The target is PhnG, a protein of the phosphonate C-P lyase system from Pseudomonadota.

Target sequence: MDLSQNEAARKHWISMLSQALPEELETAFEALAESPDYRWLRPAESGLAMVRARAGGTGQRFNLGETTMTRASILLGDTAGHGYLIGRNKRHAELAAVFDALLQQPSLQSKLLESVIQPIAERLHSNKKQQSQETDKTRVEFFTMVRGESD

Starting binder sequence: SLEFELYEAKQNVKEAANDGDPDALREALEEAIEVLEEMIEDPEYADNLPYIVFAVDELELAVEKLAAEDGELSPEEVEALIALMDLLEALFQ

The predicted pose of the binder on its target:
Amino acid sequence: MDLSQNEAARKHWISMLSQALPEELETAFEALAESPDYRWLRPAESGLAMVRARAGGTGQRFNLGETTMTRASILLGDTAGHGYLIGRNKRHAELAAVFDALLQQPSLQSKLLESVIQPIAERLHSNKKQQSQETDKTRVEFFTMVRGESD
Amino acid sequence: SLEFELYEAKQNVKEAANDGDPDALREALEEAIEVLEEMIEDPEYADNLPYIVFAVDELELAVEKLAAEDGELSPEEVEALIALMDLLEALFQ
Repeated sequence: MDLSQNEAARKHWISMLSQALPEELETAFEALAESPDYRWLRPAESGLAMVRARAGGTGQRFNLGETTMTRASILLGDTAGHGYLIGRNKRHAELAAVFDALLQQPSLQSKLLESVIQPIAERLHSNKKQQSQETDKTRVEFFTMVRGESD
Repeated sequence: SLEFELYEAKQNVKEAANDGDPDALREALEEAIEVLEEMIEDPEYADNLPYIVFAVDELELAVEKLAAEDGELSPEEVEALIALMDLLEALFQ
């Protein structure tokens, strides 16, 4: 497999696992023919991140608030897997790490990309398309209301 | 661009780790931190600020570990940081 294509594929599935619904990963885990034999490298742990941003893009930085992040790392044979996500769901981070390691296995990669990663990607794409259409409609209606019958 | 600079820093992390060069590894991690801190100030990345701030925190802990007496990072610890940078690159798409 082309090294650059391999790197792009891993970036893709790491991002999909981070954005998965926890039930998508739990269902996929239960569907595995055998439970994978993994051990912790870094047990799942949640921490606070202080989010700062500029007001209106021109002001001083201020604290936007606190956001919880969760990370986990596991070892499956000689392969490490890593999970990162927003929120406190330690099981989600654990399963994200497990699937990251499984997806690195050449014998499982194509199957899991199709059965686990692709459905997540399709759900996220469908949500983004629907959101974009609603945003465009709202923008048009707002402009028309503000300007009245300018055309 | 900041995304290209992050990619370059990530590649330098991989190379320094493969070479077993802790000074080069620390420098590459510090370079990544500088890029991420600049992204924090850029409105283009506002939607991903929680991930970016978290990555800065993780990379700073790694730099502190390298600064300890006889400090090193295991290959697995380095890969965890690379995976985190991979996640950021994917989110910026």

All structures and outcomes here are computed predictions, with no experimental confirmation.

## Step 1: K14V/P50V

Is the K14V/P50V variant a stronger binder than its parent, the starting design?

Prediction: No, much weaker. In binder helix 1, Val14 loses the salt bridge from Lys14 to target Glu7. In helix 3, Val50 keeps proline's contacts with target Thr67 and Ile86 and adds Met69. The lost charge pair may outweigh the added packing, but either substitution could be responsible.

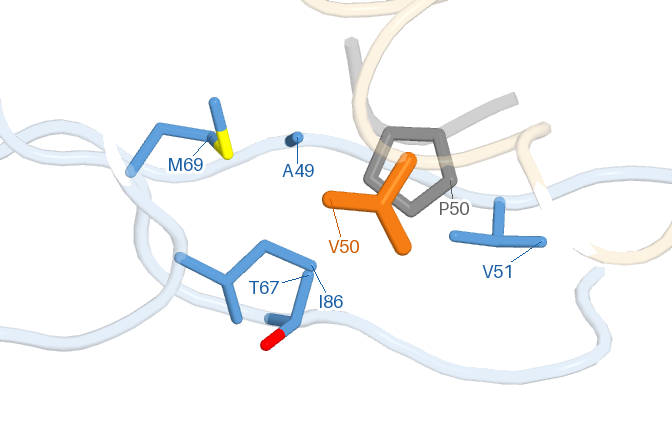
P50V, with the old side chain gray, the new one orange, and target residues including Thr67, Met69 and Ile86 blue. Throughout, dashed lines are the polar contacts of just the one model drawn; the description keeps to bonds found in a majority of the models.

## Step 2: F54Y/E79R

Does F54Y/E79R improve binding to the target?

Prediction: No, it makes binding far worse. The parent's Phe54, in helix 3, rests against target Met69, Arg71 and Tyr84, while its Glu79, in helix 4, pairs with target Arg10 and hydrogen-bonds to His82. The variant cannot be placed reliably. Charge repulsion, a poorly accommodated hydroxyl, or both could explain this.

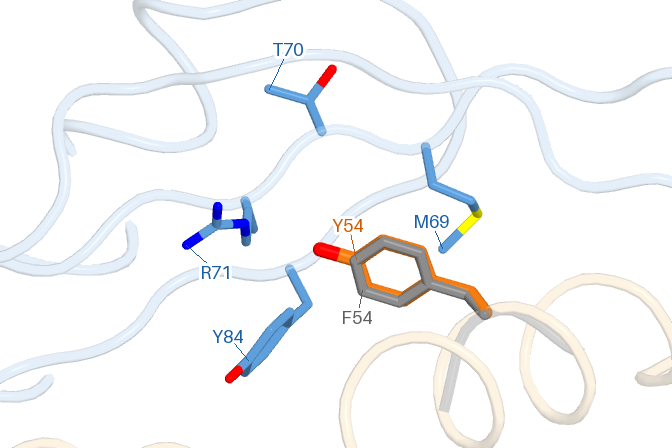
F54Y overlaid on the parent's pose, beside target Met69, Arg71 and Tyr84.

## Step 3: E41W/A80M

In what direction, if any, would E41W/A80M move binding?

Prediction: Sharply downward. Glu41, in binder helix 2, forms salt bridges with target Arg54 and Arg61, which tryptophan trades for contact with target Ala53. In helix 4, Met80 reaches target Arg42 but loses alanine's backbone hydrogen bond to target His82. Either loss could contribute.

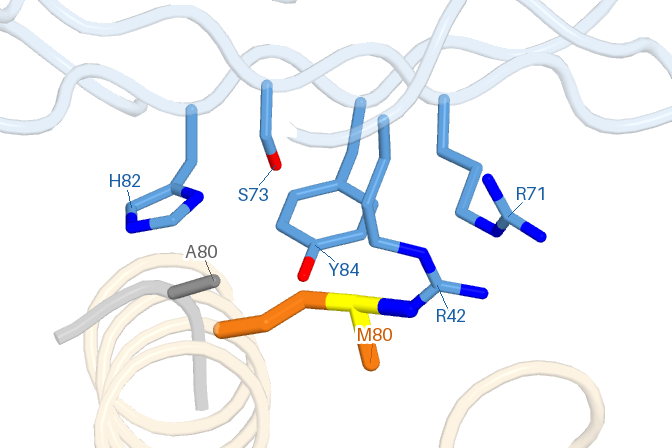
A80M with target Arg42, His82 and Tyr84.

## Step 4: K10L

Would one expect K10L to bind less well than the parent?

Prediction: Yes, much weaker binding is expected. Lys10, in binder helix 1, lies near target Lys11, whereas leucine makes no lasting contact. Removing a like charge would seem helpful, so the contacts do not explain this result.

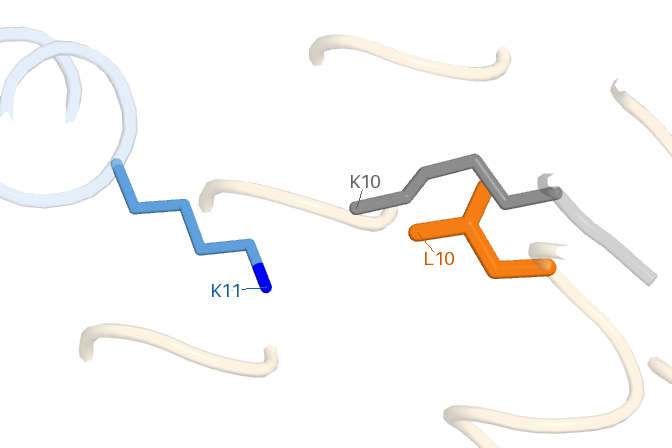
K10L beside target Lys11.

## Step 5: Y51M/F92I

Is the Y51M/F92I variant a stronger binder than the parent?

Prediction: Yes, stronger, and it becomes the parent. Tyr51, in binder helix 3, hydrogen-bonds to target Ser18 and touches Met69 and Ile86; methionine keeps only the Met69 contact. Position 92, in helix 4, has no persistent target contact before or after. Flexible methionine may fit more easily, but the contacts show no obvious gain, and neither substitution can be credited alone.

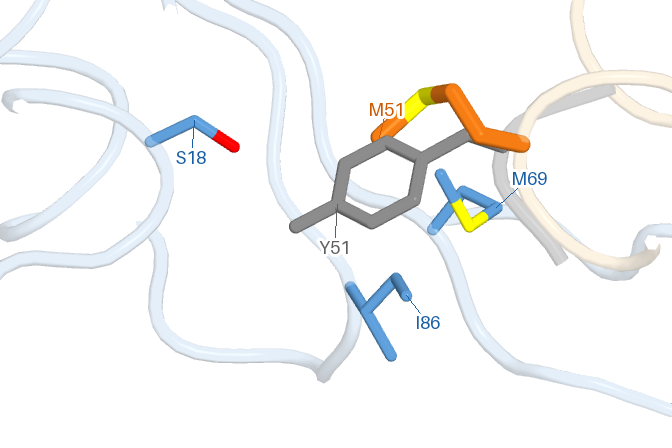
Y51M with target Ser18, Met69 and Ile86.

## Step 6: E15Q/A80G

Does E15Q/A80G improve binding?

Prediction: No, it makes binding worse. Binder position 15, in helix 1, engages the target in neither form. Gly80 makes backbone hydrogen bonds to target His82 and Tyr84 but loses alanine's packing against His82, and binder Val53 loses touch with target Met50. Glycine's missing methyl group and weaker helix preference are plausible causes.

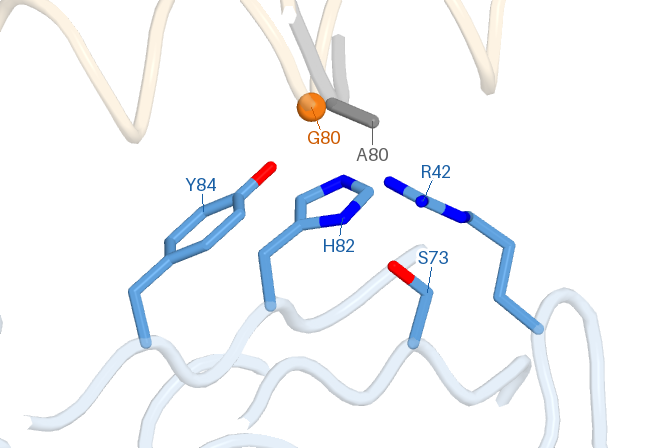
A80G near target His82 and Tyr84.

## Step 7: E58K

Which way, if at all, would E58K move binding?

Prediction: Steeply downward. Glu58, in binder helix 3, forms salt bridges with target Arg42 and Arg71. With lysine there, no dependable bound arrangement emerges, probably because attraction to both arginines turns into repulsion.

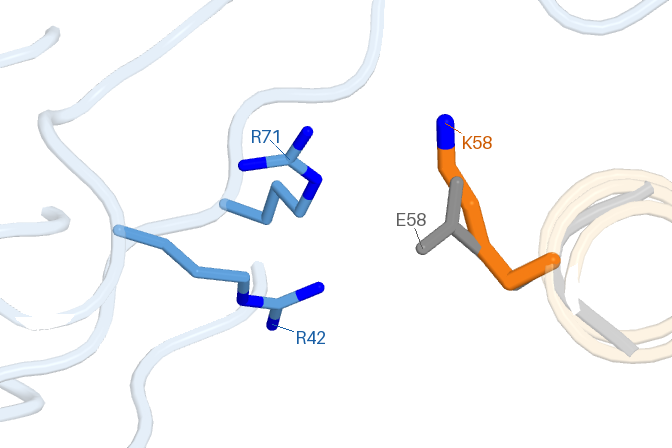
E58K superimposed on the parent's pose, with target Arg42 and Arg71.

## Step 8: E79Q

Would one anticipate weaker binding from E79Q than from the parent?

Prediction: Yes, far weaker. Binder Gln79 makes a backbone hydrogen bond to target His82 but loses glutamate's salt bridge with target Arg10. Because the two side chains are nearly the same size, the missing charge is the likely cause.

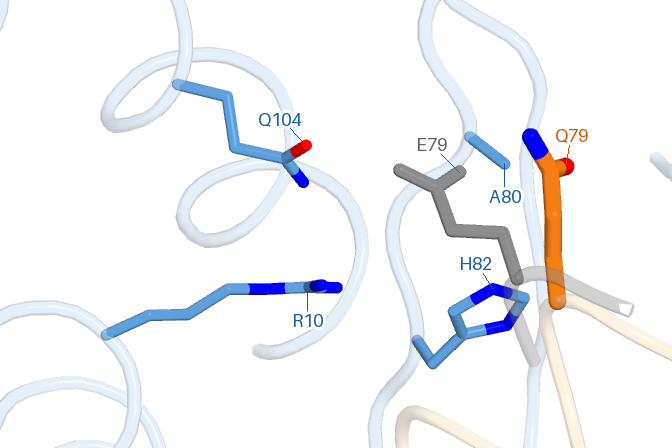
E79Q with target Arg10 and His82.

## Step 9: E15Q

Is the E15Q variant a stronger binder than the parent?

Prediction: No, about equivalent, so the parent stays. Neither side chain at binder position 15 holds a target contact. This neutral result points to A80G as the source of the loss in step 6.

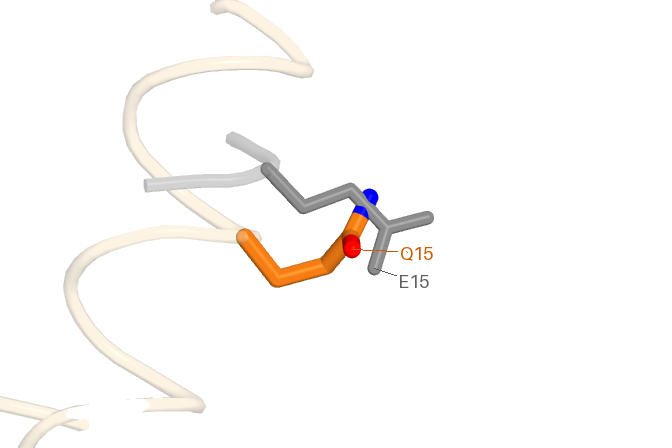
E15Q, with no target residue close enough to draw.

## Step 10: P50E/M51F

Does P50E/M51F improve binding to the target?

Prediction: No, it weakens binding. Binder Glu50 gives up proline's contact with target Val51, keeps that with Thr67, and adds a hydrogen bond to Thr67 and packing against Ile86. Binder Phe51 reaches beyond target Met69 to Leu85 and Ile86. Elsewhere, binder Glu41 gains packing against target Arg54, while binder Val53 leaves target Ala49. Partly burying a charge or fitting a rigid ring may cost more than the new contacts return.

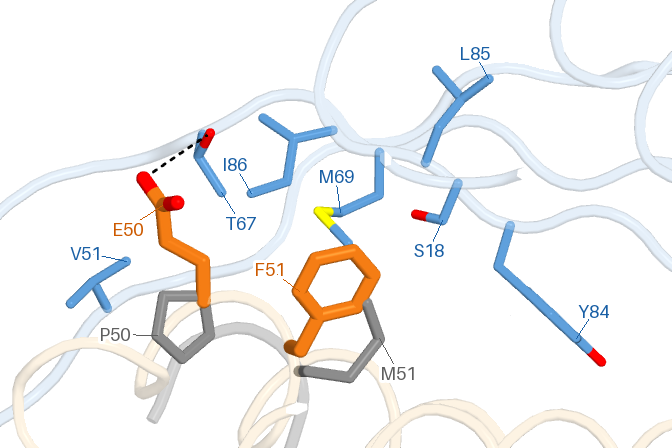
P50E/M51F among target Val51, Thr67, Met69, Leu85 and Ile86.

## Step 11: E79R

In what direction, if any, would E79R move binding?

Prediction: Far downward. Binder Glu79 pairs with target Arg10, whereas arginine would presumably repel it, and the variant's placement becomes uncertain. E79R could therefore account for step 2 by itself, leaving the effect of F54Y unknown.

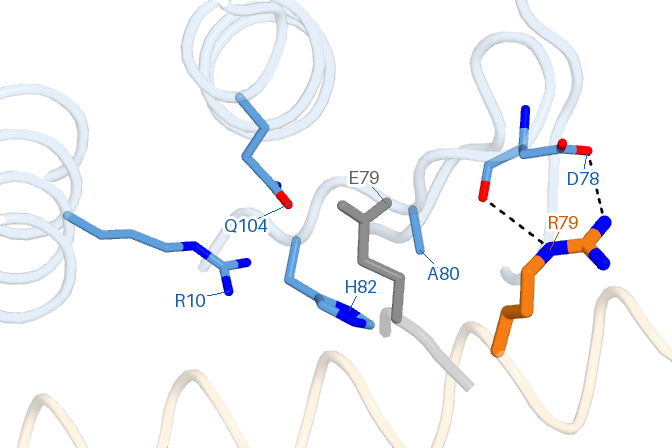
E79R with target Arg10, Asp78 and His82.

## Step 12: L84E/L87A

Would one expect L84E/L87A to bind less well than the parent?

Prediction: Yes, much less well. In binder helix 4, Leu84 leans on target Tyr84, and Leu87 covers target Ile14, Ser15 and Ser18. The variant yields no convincing complex. Replacing one leucine with a charge and shortening the other probably dismantles a nonpolar patch, though their shares cannot be separated.

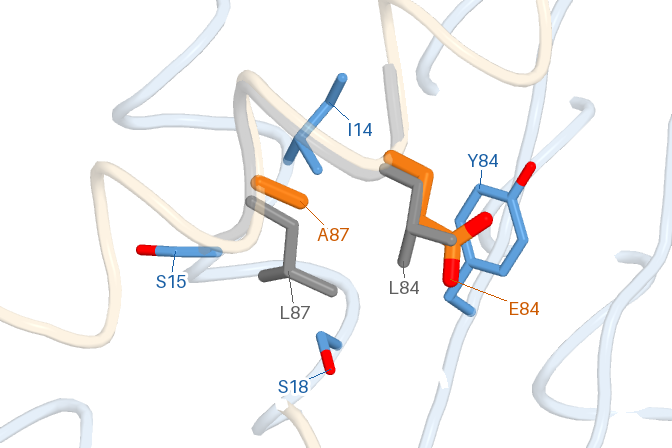
L84E/L87A overlaid on the parent's pose, with target Ile14, Ser15, Ser18 and Tyr84.

## Step 13: V78I

Does the V78I variant bind more strongly than the parent?

Prediction: No, about equally, and valine is retained. Although binder position 78 neighbors Glu79 in helix 4, neither side chain there consistently touches the target, so the extra carbon seems to have little to act on.

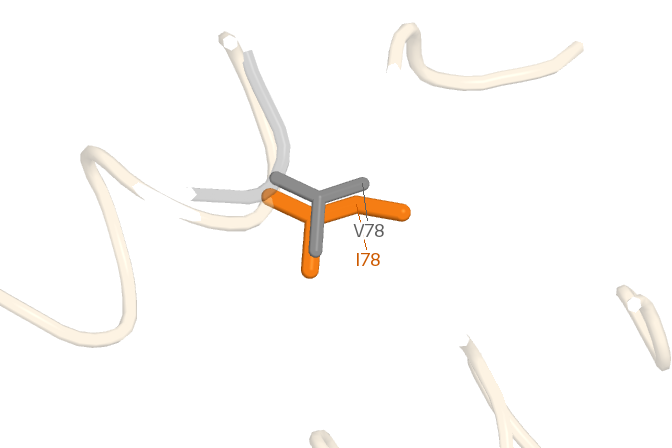
V78I, with no target residue within drawing range.

## Step 14: V53M/L87R

Does V53M/L87R improve binding?

Prediction: No, it makes binding far worse. The parent's Val53, in helix 3, sits against target Ala49 and Met50, and its Leu87 against target Ile14, Ser15 and Ser18. The variant's binding mode is unresolved. Methionine may crowd the first site, or arginine may bring an unsuitable charge to the second.

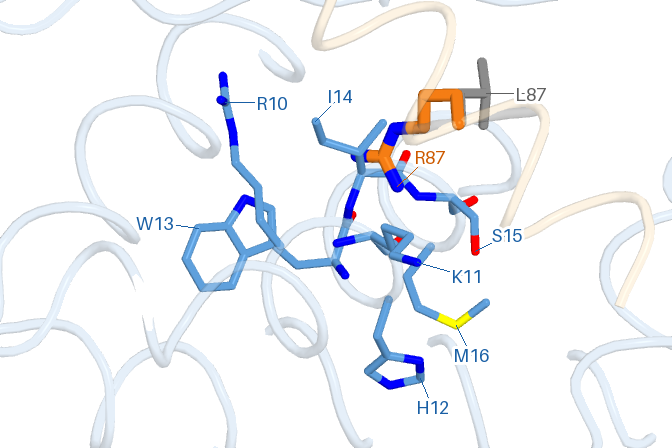
L87R laid onto the parent's pose, near target Lys11, Ile14 and Ser15.

## Step 15: A83H/Q93R

Which way, if at all, would A83H/Q93R shift binding?

Prediction: Sharply downward. Ala83, in binder helix 4, touches target His82. Histidine keeps that contact, hydrogen-bonds to the His82 backbone and reaches target Ile14 and Tyr84. The binder's terminal position 93 has no regular target partner either way. These added contacts do not explain the loss; crowding at 83 or extra positive charge at 93 are possibilities.

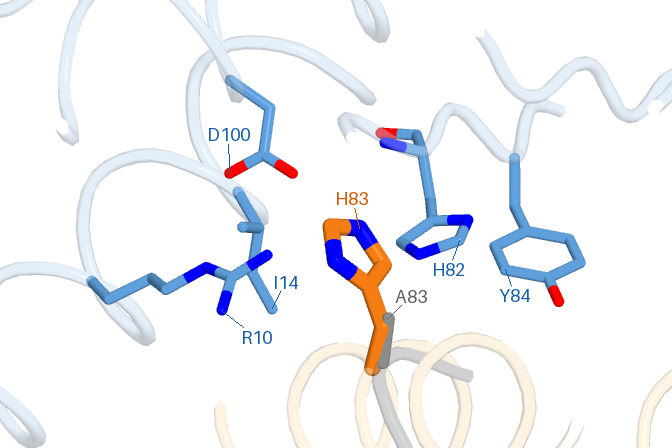
A83H among target Ile14, His82 and Tyr84.

## Step 16: E79D

Would one anticipate weaker binding from E79D than from the parent?

Prediction: No, better binding is anticipated, and this variant becomes the parent. Binder Asp79 preserves the salt bridge with target Arg10 and adds a hydrogen bond and packing with target His82. Binder Glu76 also gains contact with target Ala80. The shorter acid may let helix 4 settle more snugly while keeping its charge pair.

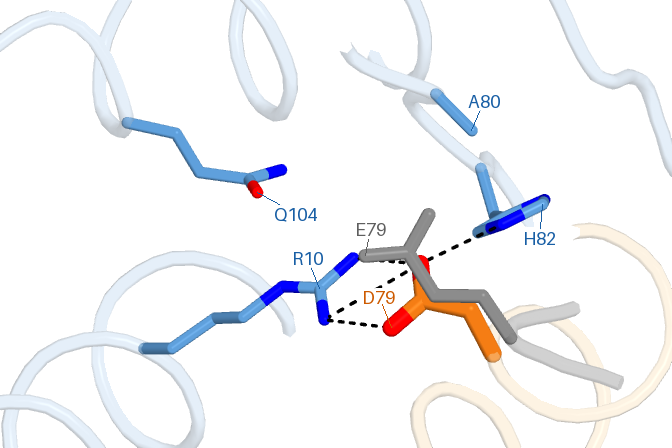
E79D with target Arg10, Ala80 and His82.

## Step 17: L84E/L87I

Is the L84E/L87I variant a stronger binder than the parent?

Prediction: No, much weaker. Binder Glu84 still touches target Tyr84. Binder Ile87 keeps contact with target Ile14 and Tyr84 but loses Ser15 and Ser18, and binder Glu58 loses its salt bridge to target Arg71. L84E is shared with step 12, which suggests that a charge against the tyrosine ring is costly, but Leu87 also changes both times.

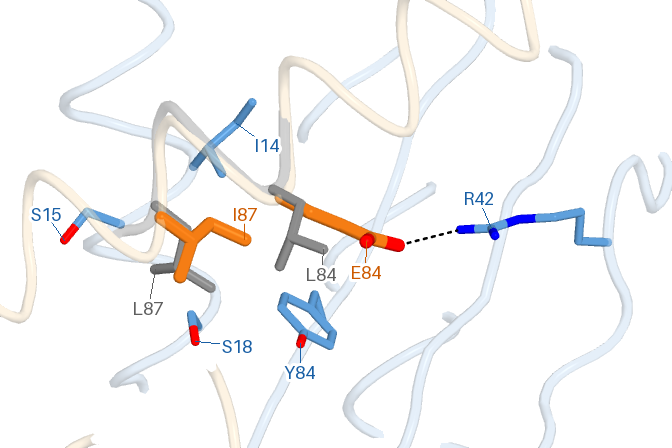
L84E/L87I with target Ile14, Ser15, Ser18 and Tyr84.

## What the predictions favor

The best design carries Y51M/E79D/F92I. It is predicted to bind far better than the start, with a confidently modelled interface.

Final binder sequence: SLEFELYEAKQNVKEAANDGDPDALREALEEAIEVLEEMIEDPEYADNLPMIVFAVDELELAVEKLAAEDGELSPEEVDALIALMDLLEALIQ

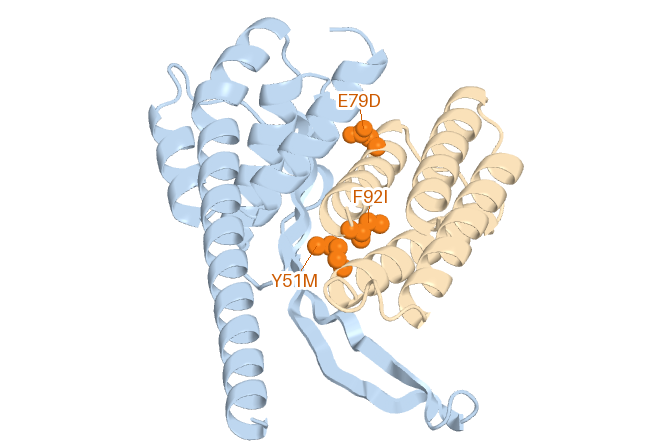
The final complex, with the target pale blue, the binder pale orange and the side chains changed by Y51M/E79D/F92I as orange spheres.

The predictions favor an interface carried by binder helices 3 and 4, with acids facing the target's arginines: Glu58 for target Arg42 and Arg71, and position 79 for target Arg10, where aspartate does best of the residues tried.

They also favor keeping the binder's nonpolar surface. Its Pro50, Met51 and Phe54 cover target Thr67, Met69 and Tyr84, while its Leu84 and Leu87 span target Tyr84 and the helix around Ile14. Small alanines at binder positions 80 and 83 appear to suit target His82. Most of these packing preferences come from paired substitutions and are less certain.

The changes to avoid are reversing the charge at binder position 58 or 79, neutralizing 79, and replacing binder Lys10 with leucine. Glycine at 80, bulk at 80 or 83, charges at 50, 84 or 87, and removal of binder Lys14 or Glu41 also accompany weaker predicted binding, even where new contacts appear.